Client: How does a nanobody grip a surface where acidic and basic side chains sit among aromatic rings and greasy loops? My target is a TIGR00156 family protein from Pseudomonadota.

Target sequence: MTTRRNFLIMSALAFAASPALAQFTGPSEQGAQSSVQDALDARIGAYMTLEGYITHHLREDYYRFTDGMNEIRVEIPQNVFAGRPIGPNDRVRLRVEVDRGLIGRYLWVEALEIL

Starting nanobody: EVQLVESGGGLVQPGGSLRLSCAASGRSISIYDMYWYRQAPGKGRELVAGIEHNGFLVYADSVKGRFTISRDNAKNTLYLQMNSLRPEDTAVYYCAARLTARLLRALGITGDEDYWGQGTLVTVSS

The two are predicted to dock like this:
Amino acid sequence: MTTRRNFLIMSALAFAASPALAQFTGPSEQGAQSSVQDALDARIGAYMTLEGYITHHLREDYYRFTDGMNEIRVEIPQNVFAGRPIGPNDRVRLRVEVDRGLIGRYLWVEALEIL
Amino acid sequence: EVQLVESGGGLVQPGGSLRLSCAASGRSISIYDMYWYRQAPGKGRELVAGIEHNGFLVYADSVKGRFTISRDNAKNTLYLQMNSLRPEDTAVYYCAARLTARLLRALGITGDEDYWGQGTLVTVSS
Repeated sequence: MTTRRNFLIMSALAFAASPALAQFTGPSEQGAQSSVQDALDARIGAYMTLEGYITHHLREDYYRFTDGMNEIRVEIPQNVFAGRPIGPNDRVRLRVEVDRGLIGRYLWVEALEIL
Repeated sequence: EVQLVESGGGLVQPGGSLRLSCAASGRSISIYDMYWYRQAPGKGRELVAGIEHNGFLVYADSVKGRFTISRDNAKNTLYLQMNSLRPEDTAVYYCAARLTARLLRALGITGDEDYWGQGTLVTVSS
């Protein structure tokens, strides 16, 4: 300690320097996040996280979801909504499993987070 | 395992109607994607109509507006109402059932598992 507290700034900077010097961004939401195109290309049974908008109710528990570039059918059980009002302008994060319908892939929604 | 038996096929004039039934046993059809395929002589099988486990409906373009798929879970039966029949609808019609990937995993089944009936003949002829 350079006069004890006078160089604590360097000690505090050493703690702050960990993230700045290493340039490590930590666990990345971007690294865990996939696109709708990724879901369209993924194997059946793959798990992934998507961000975007639920734009339309189709029928039953089926909705249309978009990440702004592509769209896909999603199945959202009512208990996953958990009574929250969600409209087409609410940005959401979905944890999904890729499944197949009779005419292509859809995503089964395990969890839904409003962002 | 599910077993499927089709019925209701027959000879009908153009413009006529038939209702096909597919009786299921062994398991409830509510957990399956259910569908009708047909195969005309000398041709491959083509999807006619389907209803996914979640209620999503699929129709081939050639039958839209004329055919209606439905199911009755209490009777464990899939139906195909065929109206305005044409000679090109002549085929053997097959009922089929397919489990979702999620349910295959929950049941411990590896690989794809599709179940087929033996088919019922529909002939549309003057």

Consultant: It has to suit each patch without burying an unpartnered charge. Every structure and outcome here comes from computer prediction, with no laboratory measurement. Numbering runs sequentially along each chain rather than by an antibody scheme, and residues are the nanobody's unless I assign them to the target.

Client: Explain what Gly55→Arg, in CDR2, does to predicted binding.

Consultant: The starting design has no reliable placement on the target, so Gly55 has no assignable contacts. Predicted binding is about unchanged. The mutant's placement is also uncertain, and the start remains the current lead.

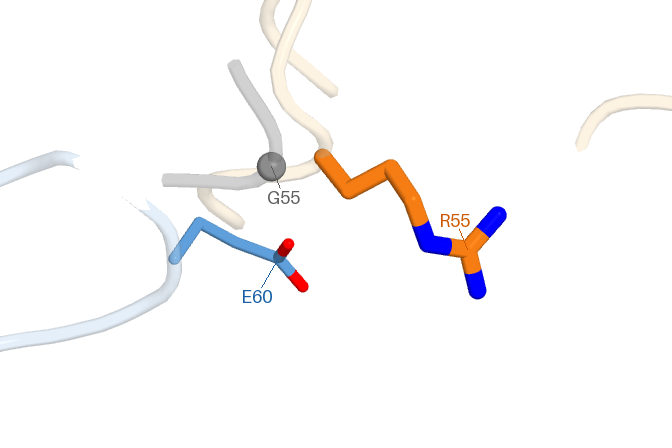
Gly55→Arg near target Glu60, with the old side chain in gray, the new in orange and target residues in blue. These views use one predicted model apiece and draw its polar contacts as dashes; only those that persist from model to model count as bonds in the text.

Client: Is modelled binding preserved with Ala101→Arg, in CDR3?

Consultant: Ala101 likewise has no known partners. Modelled binding is greatly improved, and this becomes the current lead. Arg101 lies against target Ile44 and Asp99, with a backbone hydrogen bond to the latter, which probably anchors CDR3 to that strand.

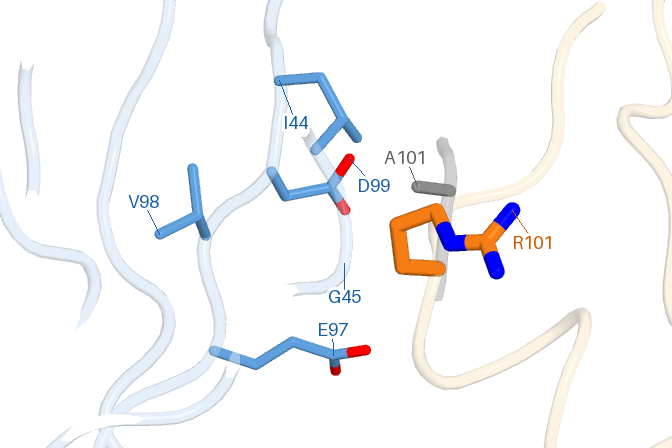
Ala101→Arg beside target Ile44, Glu97 and Asp99.

Client: Is Arg102→Gly, next door, expected to enhance or reduce affinity?

Consultant: Arg102 forms a salt bridge with target Glu75 and rests on target Trp108. The mutation is expected to reduce affinity sharply. The nanobody no longer docks convincingly, presumably because glycine offers neither charge nor packing surface and loosens the loop. Arg102 stays.

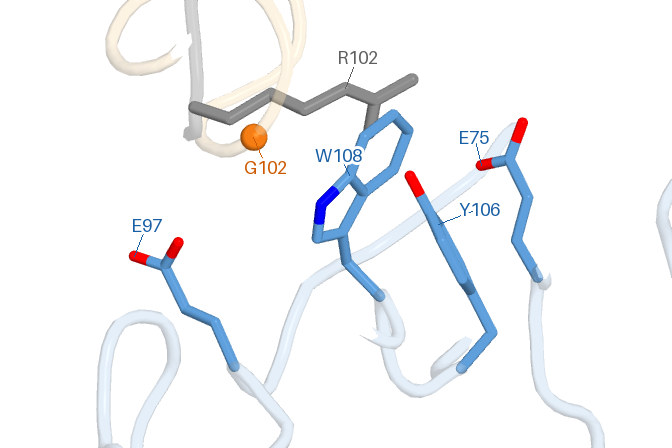
Arg102→Gly with target Glu75 and Trp108.

Client: What do Asp33→Tyr in CDR1 and Glu52→Tyr in CDR2 do together?

Consultant: Asp33 grazes target Arg100. Glu52 contacts target Tyr62 and Leu102, hydrogen bonding to the tyrosine and to the leucine's backbone. The pair impairs predicted binding and is dropped. Both new rings meet target Gly101 and Leu102, and Tyr33 hydrogen bonds to target Tyr106. However, position 52 loses target Tyr62, and Phe56 leaves target Tyr62 and Ile103. Added bulk may displace CDR2, though neither mutation can be blamed alone.

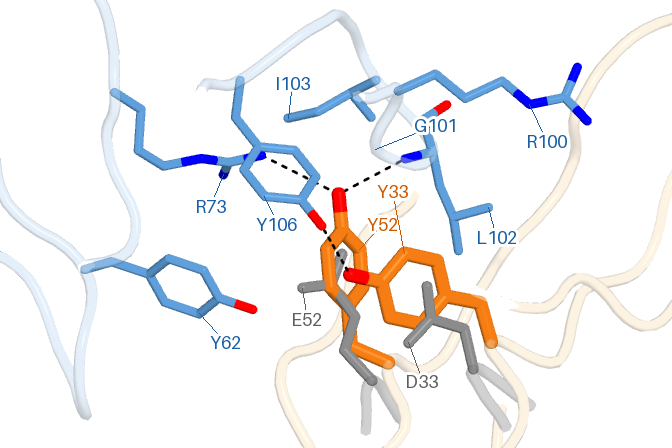
Asp33→Tyr and Glu52→Tyr among target Tyr62, Gly101, Leu102 and Tyr106.

Client: Is predicted binding preserved with Tyr32→Val in CDR1 plus Glu113→Gly in CDR3?

Consultant: Neither original residue holds a consistent contact with the target. Predicted binding is preserved and much improved, so both join Arg101 in the current lead. The replacements make no lasting contact either, but Asp112 gains a backbone hydrogen bond to target Arg100. The loops may settle differently; the contacts don't reveal which mutation matters.

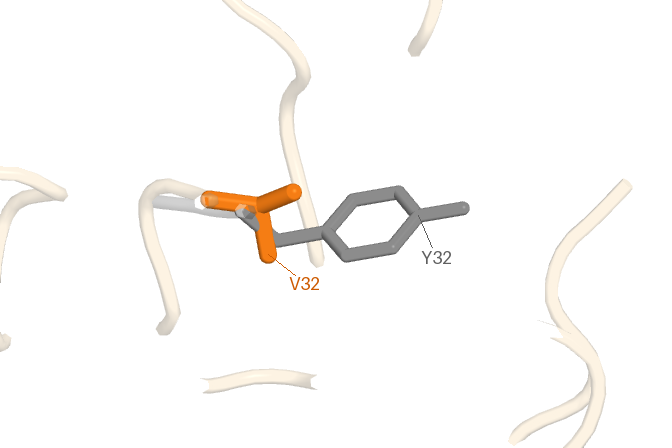
Tyr32→Val, with no target residue near enough to draw.

Client: Should Glu52→Arg raise or lower expected affinity?

Consultant: Glu52 still links target Tyr62 and Leu102. Expected affinity falls steeply, so glutamate stays. Arg52 keeps target Tyr62 and pairs with target Glu75, but abandons the leucine. His53 and Asn54 lose their hydrogen bonds to that same glutamate, suggesting that the new salt bridge competes with its neighbors.

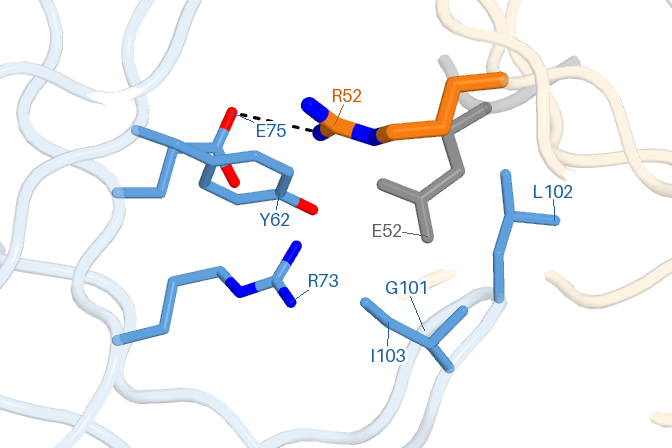
Glu52→Arg with target Tyr62, Glu75 and Leu102.

Client: Explain the effect of Arg98→Gln, in CDR3.

Consultant: Arg98 lies against target Arg100 despite their like charges, and hydrogen bonds to the backbone of target Gly101. The mutation impairs modelled binding and is not kept. Gln98 touches and hydrogen bonds to target Arg100 but lacks the backbone bond. Arginine's reach may be worth more than relief from repulsion.

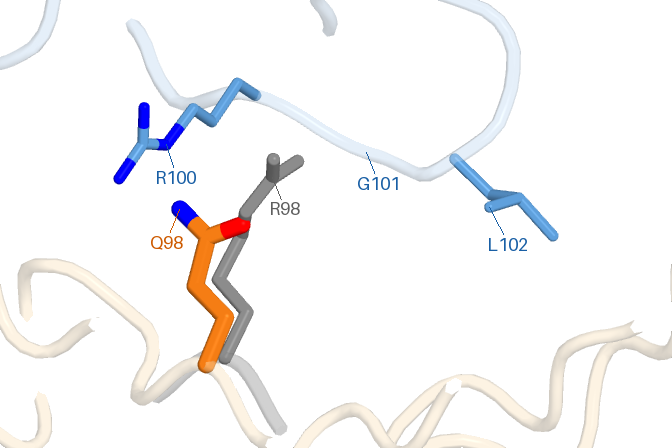
Arg98→Gln beside target Arg100 and Gly101.

Client: Does computed binding hold up with Gly50→Val, in CDR2?

Consultant: Gly50 only brushes target Leu102. Computed binding is reduced, so glycine stays. Val50 and Arg98 now press against that leucine, while Glu52 loses its hold on it and its packing with target Tyr62. The branched side chain seems to take up room the target loop needs.

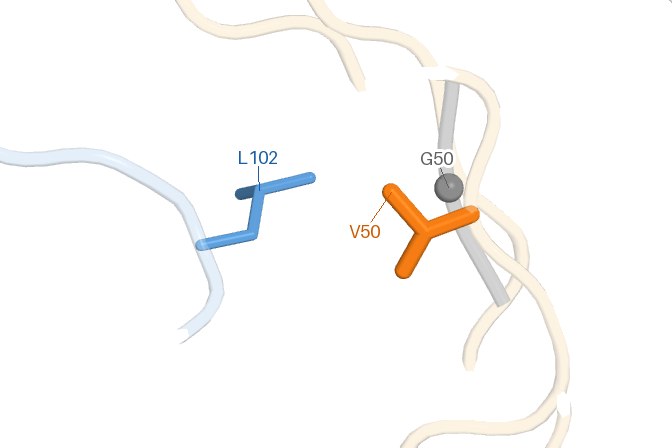
Gly50→Val next to target Leu102.

Client: Are Arg98→Glu and Asp112→Ala, both in CDR3, expected to be enhancing or reducing?

Consultant: Both original residues engage target Arg100, and Arg98 also reaches target Gly101. The pair is expected to be strongly reducing and is set aside. Neither replacement keeps a steady contact, and Asp114 loses its salt bridge to target Arg100. An opposite charge apparently isn't enough without suitable geometry, though the two effects can't be separated.

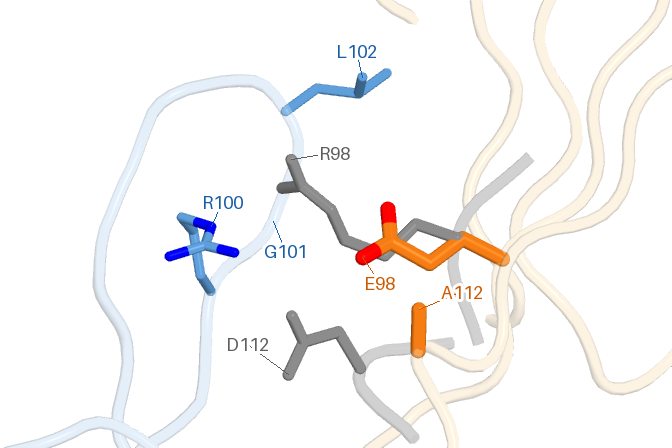
Arg98→Glu and Asp112→Ala near target Arg100 and Gly101.

Client: What does Glu52→Asn do?

Consultant: Glu52 spans from target Tyr62 to the backbone of target Leu102. The mutation severely impairs predicted binding and is discarded. Asn52 keeps the hydrogen bond to the tyrosine but misses the backbone, and Phe56 slips off target Tyr62 and Ile103. Glutamate's length and charge probably help it hold both partners at once.

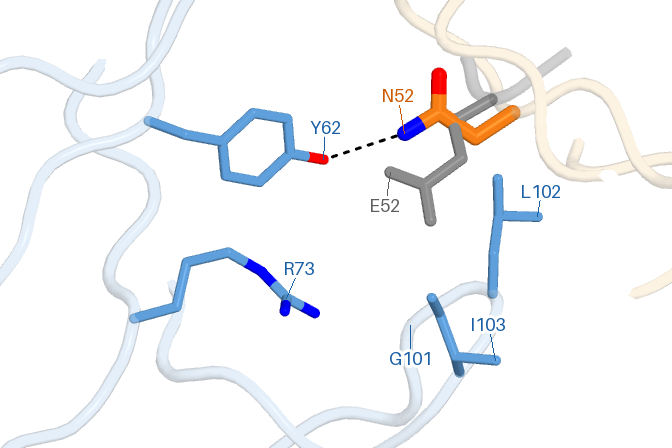
Glu52→Asn with target Tyr62, Arg73 and Leu102.

Client: Is modelled binding preserved with Glu52→Tyr and Phe56→Leu, both in CDR2?

Consultant: Alongside those Glu52 contacts, Phe56 covers target Arg59, Tyr62 and Ile103. Modelled binding is greatly reduced, and the current lead stands. Tyr52 hydrogen bonds to the target backbone at Leu102 and Ile103 but gives up target Tyr62, while Leu56 no longer reaches the isoleucine. Either loss could contribute.

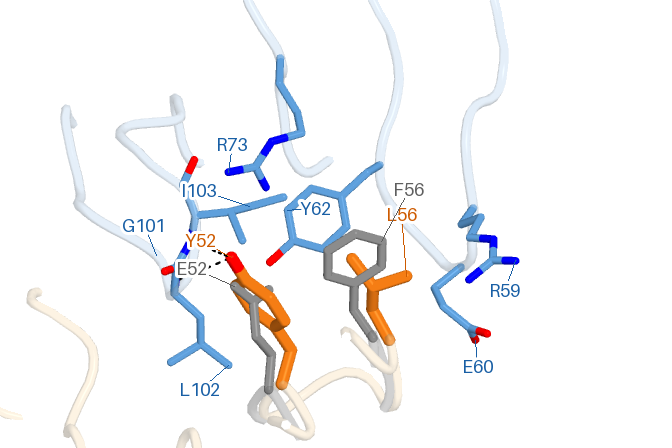
Glu52→Tyr and Phe56→Leu among target Arg59, Tyr62, Leu102 and Ile103.

Client: Which way is affinity expected to move with Thr100→Ile and Arg101→Lys, in CDR3?

Consultant: Thr100 skims target Asp99 and Tyr106. Arg101 now lies across target Ile44, Gly45, Glu97 and Asp99, with its backbone bond intact. Expected affinity drops a long way, so neither is kept. Ile100 hardly engages, Lys101 has no stable partner, and Asp112 and Asp114 both release target Arg100. CDR3 seems to shift even though the charge is conserved, and either mutation may be responsible.

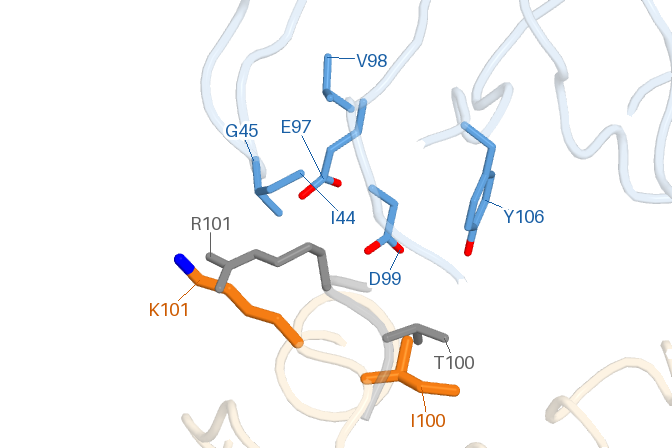
Thr100→Ile and Arg101→Lys near target Ile44, Glu97, Asp99 and Tyr106.

Client: Explain what His53→Gly in CDR2 does together with Asp114→Thr in CDR3.

Consultant: His53 touches and hydrogen bonds to target Glu75, while Asp114 pairs with target Arg100. The mutant badly impairs predicted binding and is dropped. Both positions lose contact, and Glu52 trades its usual hydrogen bonds for a salt bridge to target Arg59. Removing polar anchors from both loops plausibly lets the interface slide.

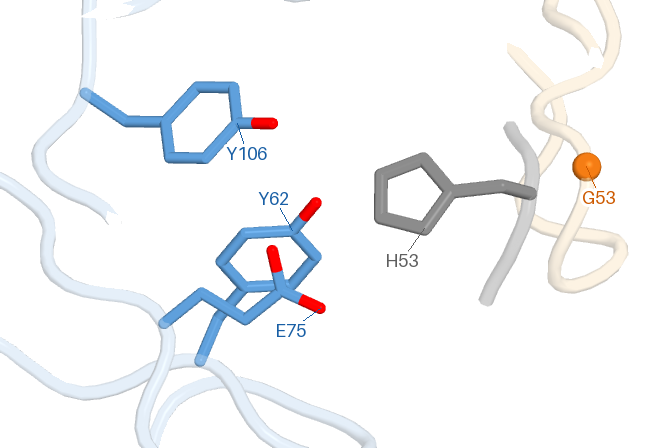
His53→Gly with target Tyr62, Glu75 and Tyr106.

Client: Is computed binding preserved in the Arg101→Asn mutant?

Consultant: Arg101 covers the target patch around Ile44 and Asp99. Computed binding is essentially preserved, though the current lead keeps arginine. Asn101 contacts target Ile44, hydrogen bonds to target Glu97 and retains the backbone bond to target Asp99. This suggests that seating the backbone matters more here than positive charge.

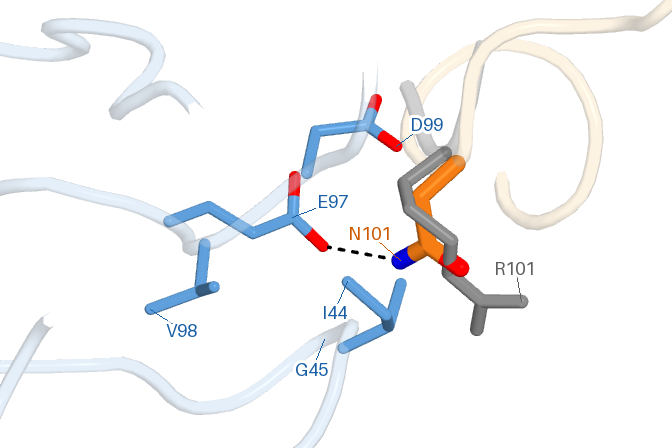
Arg101→Asn beside target Ile44, Glu97 and Asp99.

Client: Is Arg105→Lys, in CDR3, expected to be affinity-enhancing or affinity-reducing?

Consultant: Arg105 hydrogen bonds to target Tyr47 and forms a salt bridge with target Glu97. The mutation is expected to be neither, and the current lead is unchanged. Lys105 merely grazes the tyrosine, so those bonds may add little, perhaps because water competes for them.

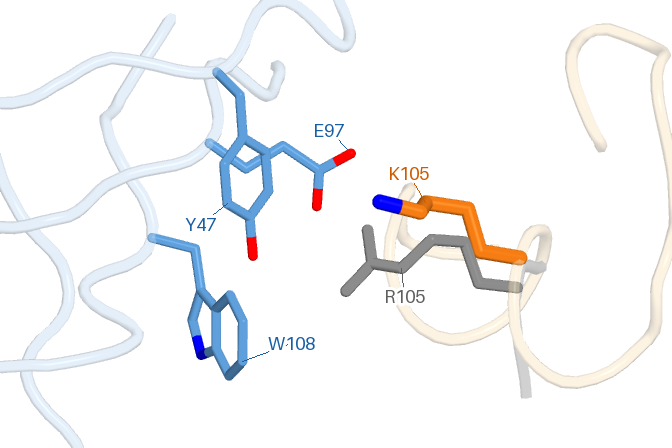
Arg105→Lys with target Tyr47 and Glu97.

Client: What does Asn54→Lys, in CDR2, do to modelled binding?

Consultant: Asn54 rests against target Tyr62 and hydrogen bonds to target Glu75. The mutation impairs modelled binding, so asparagine stays. Lys54 reaches target Asp61 instead, while Glu52 loses target Tyr62 and His53 loses its bond to target Glu75. The new salt bridge appears to pull CDR2 out of position.

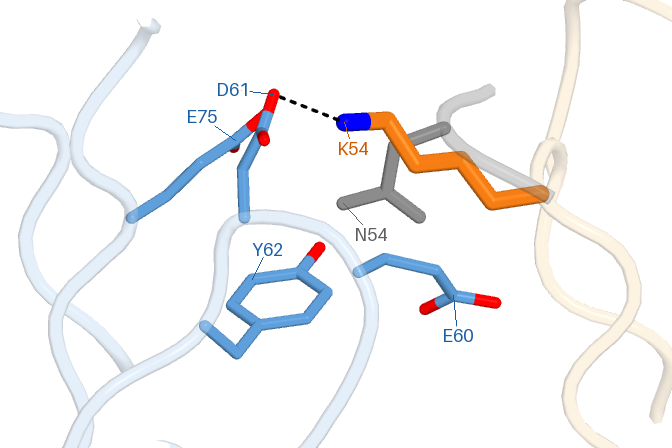
Asn54→Lys among target Asp61, Tyr62 and Glu75.

Client: Is predicted binding preserved with Phe56→Tyr plus Arg102→Trp?

Consultant: Phe56 sits on target Arg59, Tyr62 and Ile103, and Arg102 engages target Glu75 and Trp108. Predicted binding is much reduced, and neither is carried forward. Tyr56 keeps its predecessor's contacts and adds target Glu60. Trp102 still meets the tryptophan but cannot form the salt bridge. That loss is the likelier cause, given the glycine mutant at 102, but this pair doesn't isolate it.

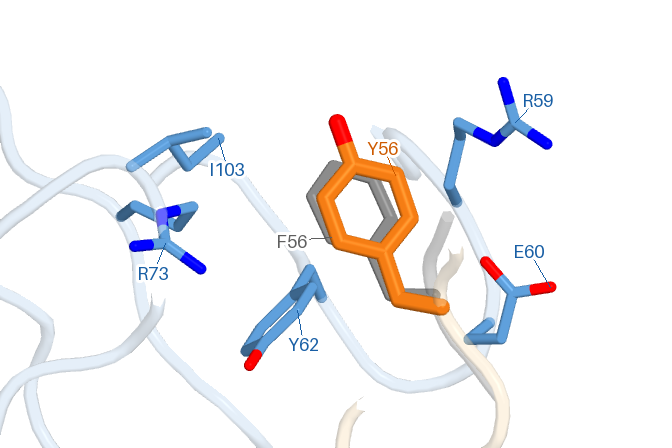
Phe56→Tyr with target Arg59, Glu60, Tyr62 and Ile103.

Client: Is Asp33→Thr, in CDR1, expected to enhance or reduce affinity?

Consultant: Asp33 makes only glancing contact with target Arg100. The mutation is expected to enhance affinity and joins the current lead. Thr33 nestles against target Leu102, and His53 gains contact with target Tyr106. A small, neutral side chain with a methyl group probably suits the leucine better than a carboxylate does.

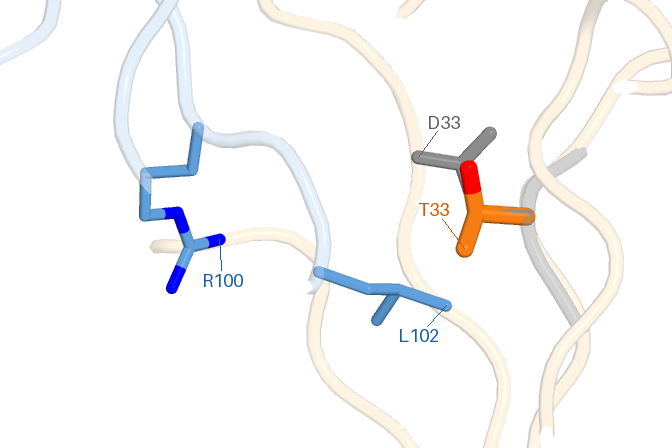
Asp33→Thr beside target Arg100 and Leu102.

Client: Which design ranks highest overall?

Consultant: The one carrying Tyr32→Val, Asp33→Thr, Ala101→Arg and Glu113→Gly. It has a confidently modelled interface and is predicted to bind far better than the start.

Its sequence is: EVQLVESGGGLVQPGGSLRLSCAASGRSISIVTMYWYRQAPGKGRELVAGIEHNGFLVYADSVKGRFTISRDNAKNTLYLQMNSLRPEDTAVYYCAARLTRRLLRALGITGDGDYWGQGTLVTVSS

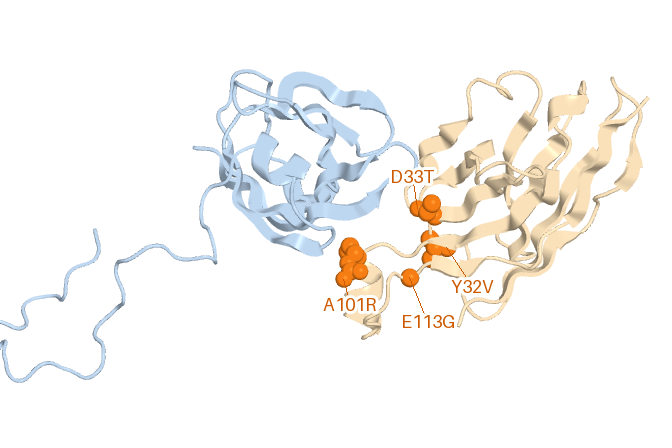
The whole final complex, with the target pale blue, the nanobody pale orange and side chains that differ from the start as orange spheres.

Client: So what does this target want from a binder?

Consultant: The predictions favor a snug surround for target Leu102, built from Thr33, Tyr35, Leu47 and Val58, with Gly50 leaving room. They favor glutamate at 52, which links target Tyr62 to that leucine's backbone and, in the final design, pairs with target Arg73. Positions 53 and 54 do well as hydrogen bond donors to target Glu75, with an aromatic ring at 56 over target Tyr62 and Ile103.

In CDR3, they favor arginine or asparagine at 101, with a backbone bond to target Asp99, and arginine at 102 for target Glu75 and Trp108. Arg98, Asp112 and Asp114 gather around target Arg100, while position 105 tolerates lysine. Val32 and Gly113 are favored as a pair, apparently acting indirectly.

They argue against added bulk at 50, replacing Glu52, stripping the side chain from 102, and swapping out Arg98 merely because it faces a like charge. In these models, a new salt bridge is a poor trade when it breaks up the hydrogen bonds around it.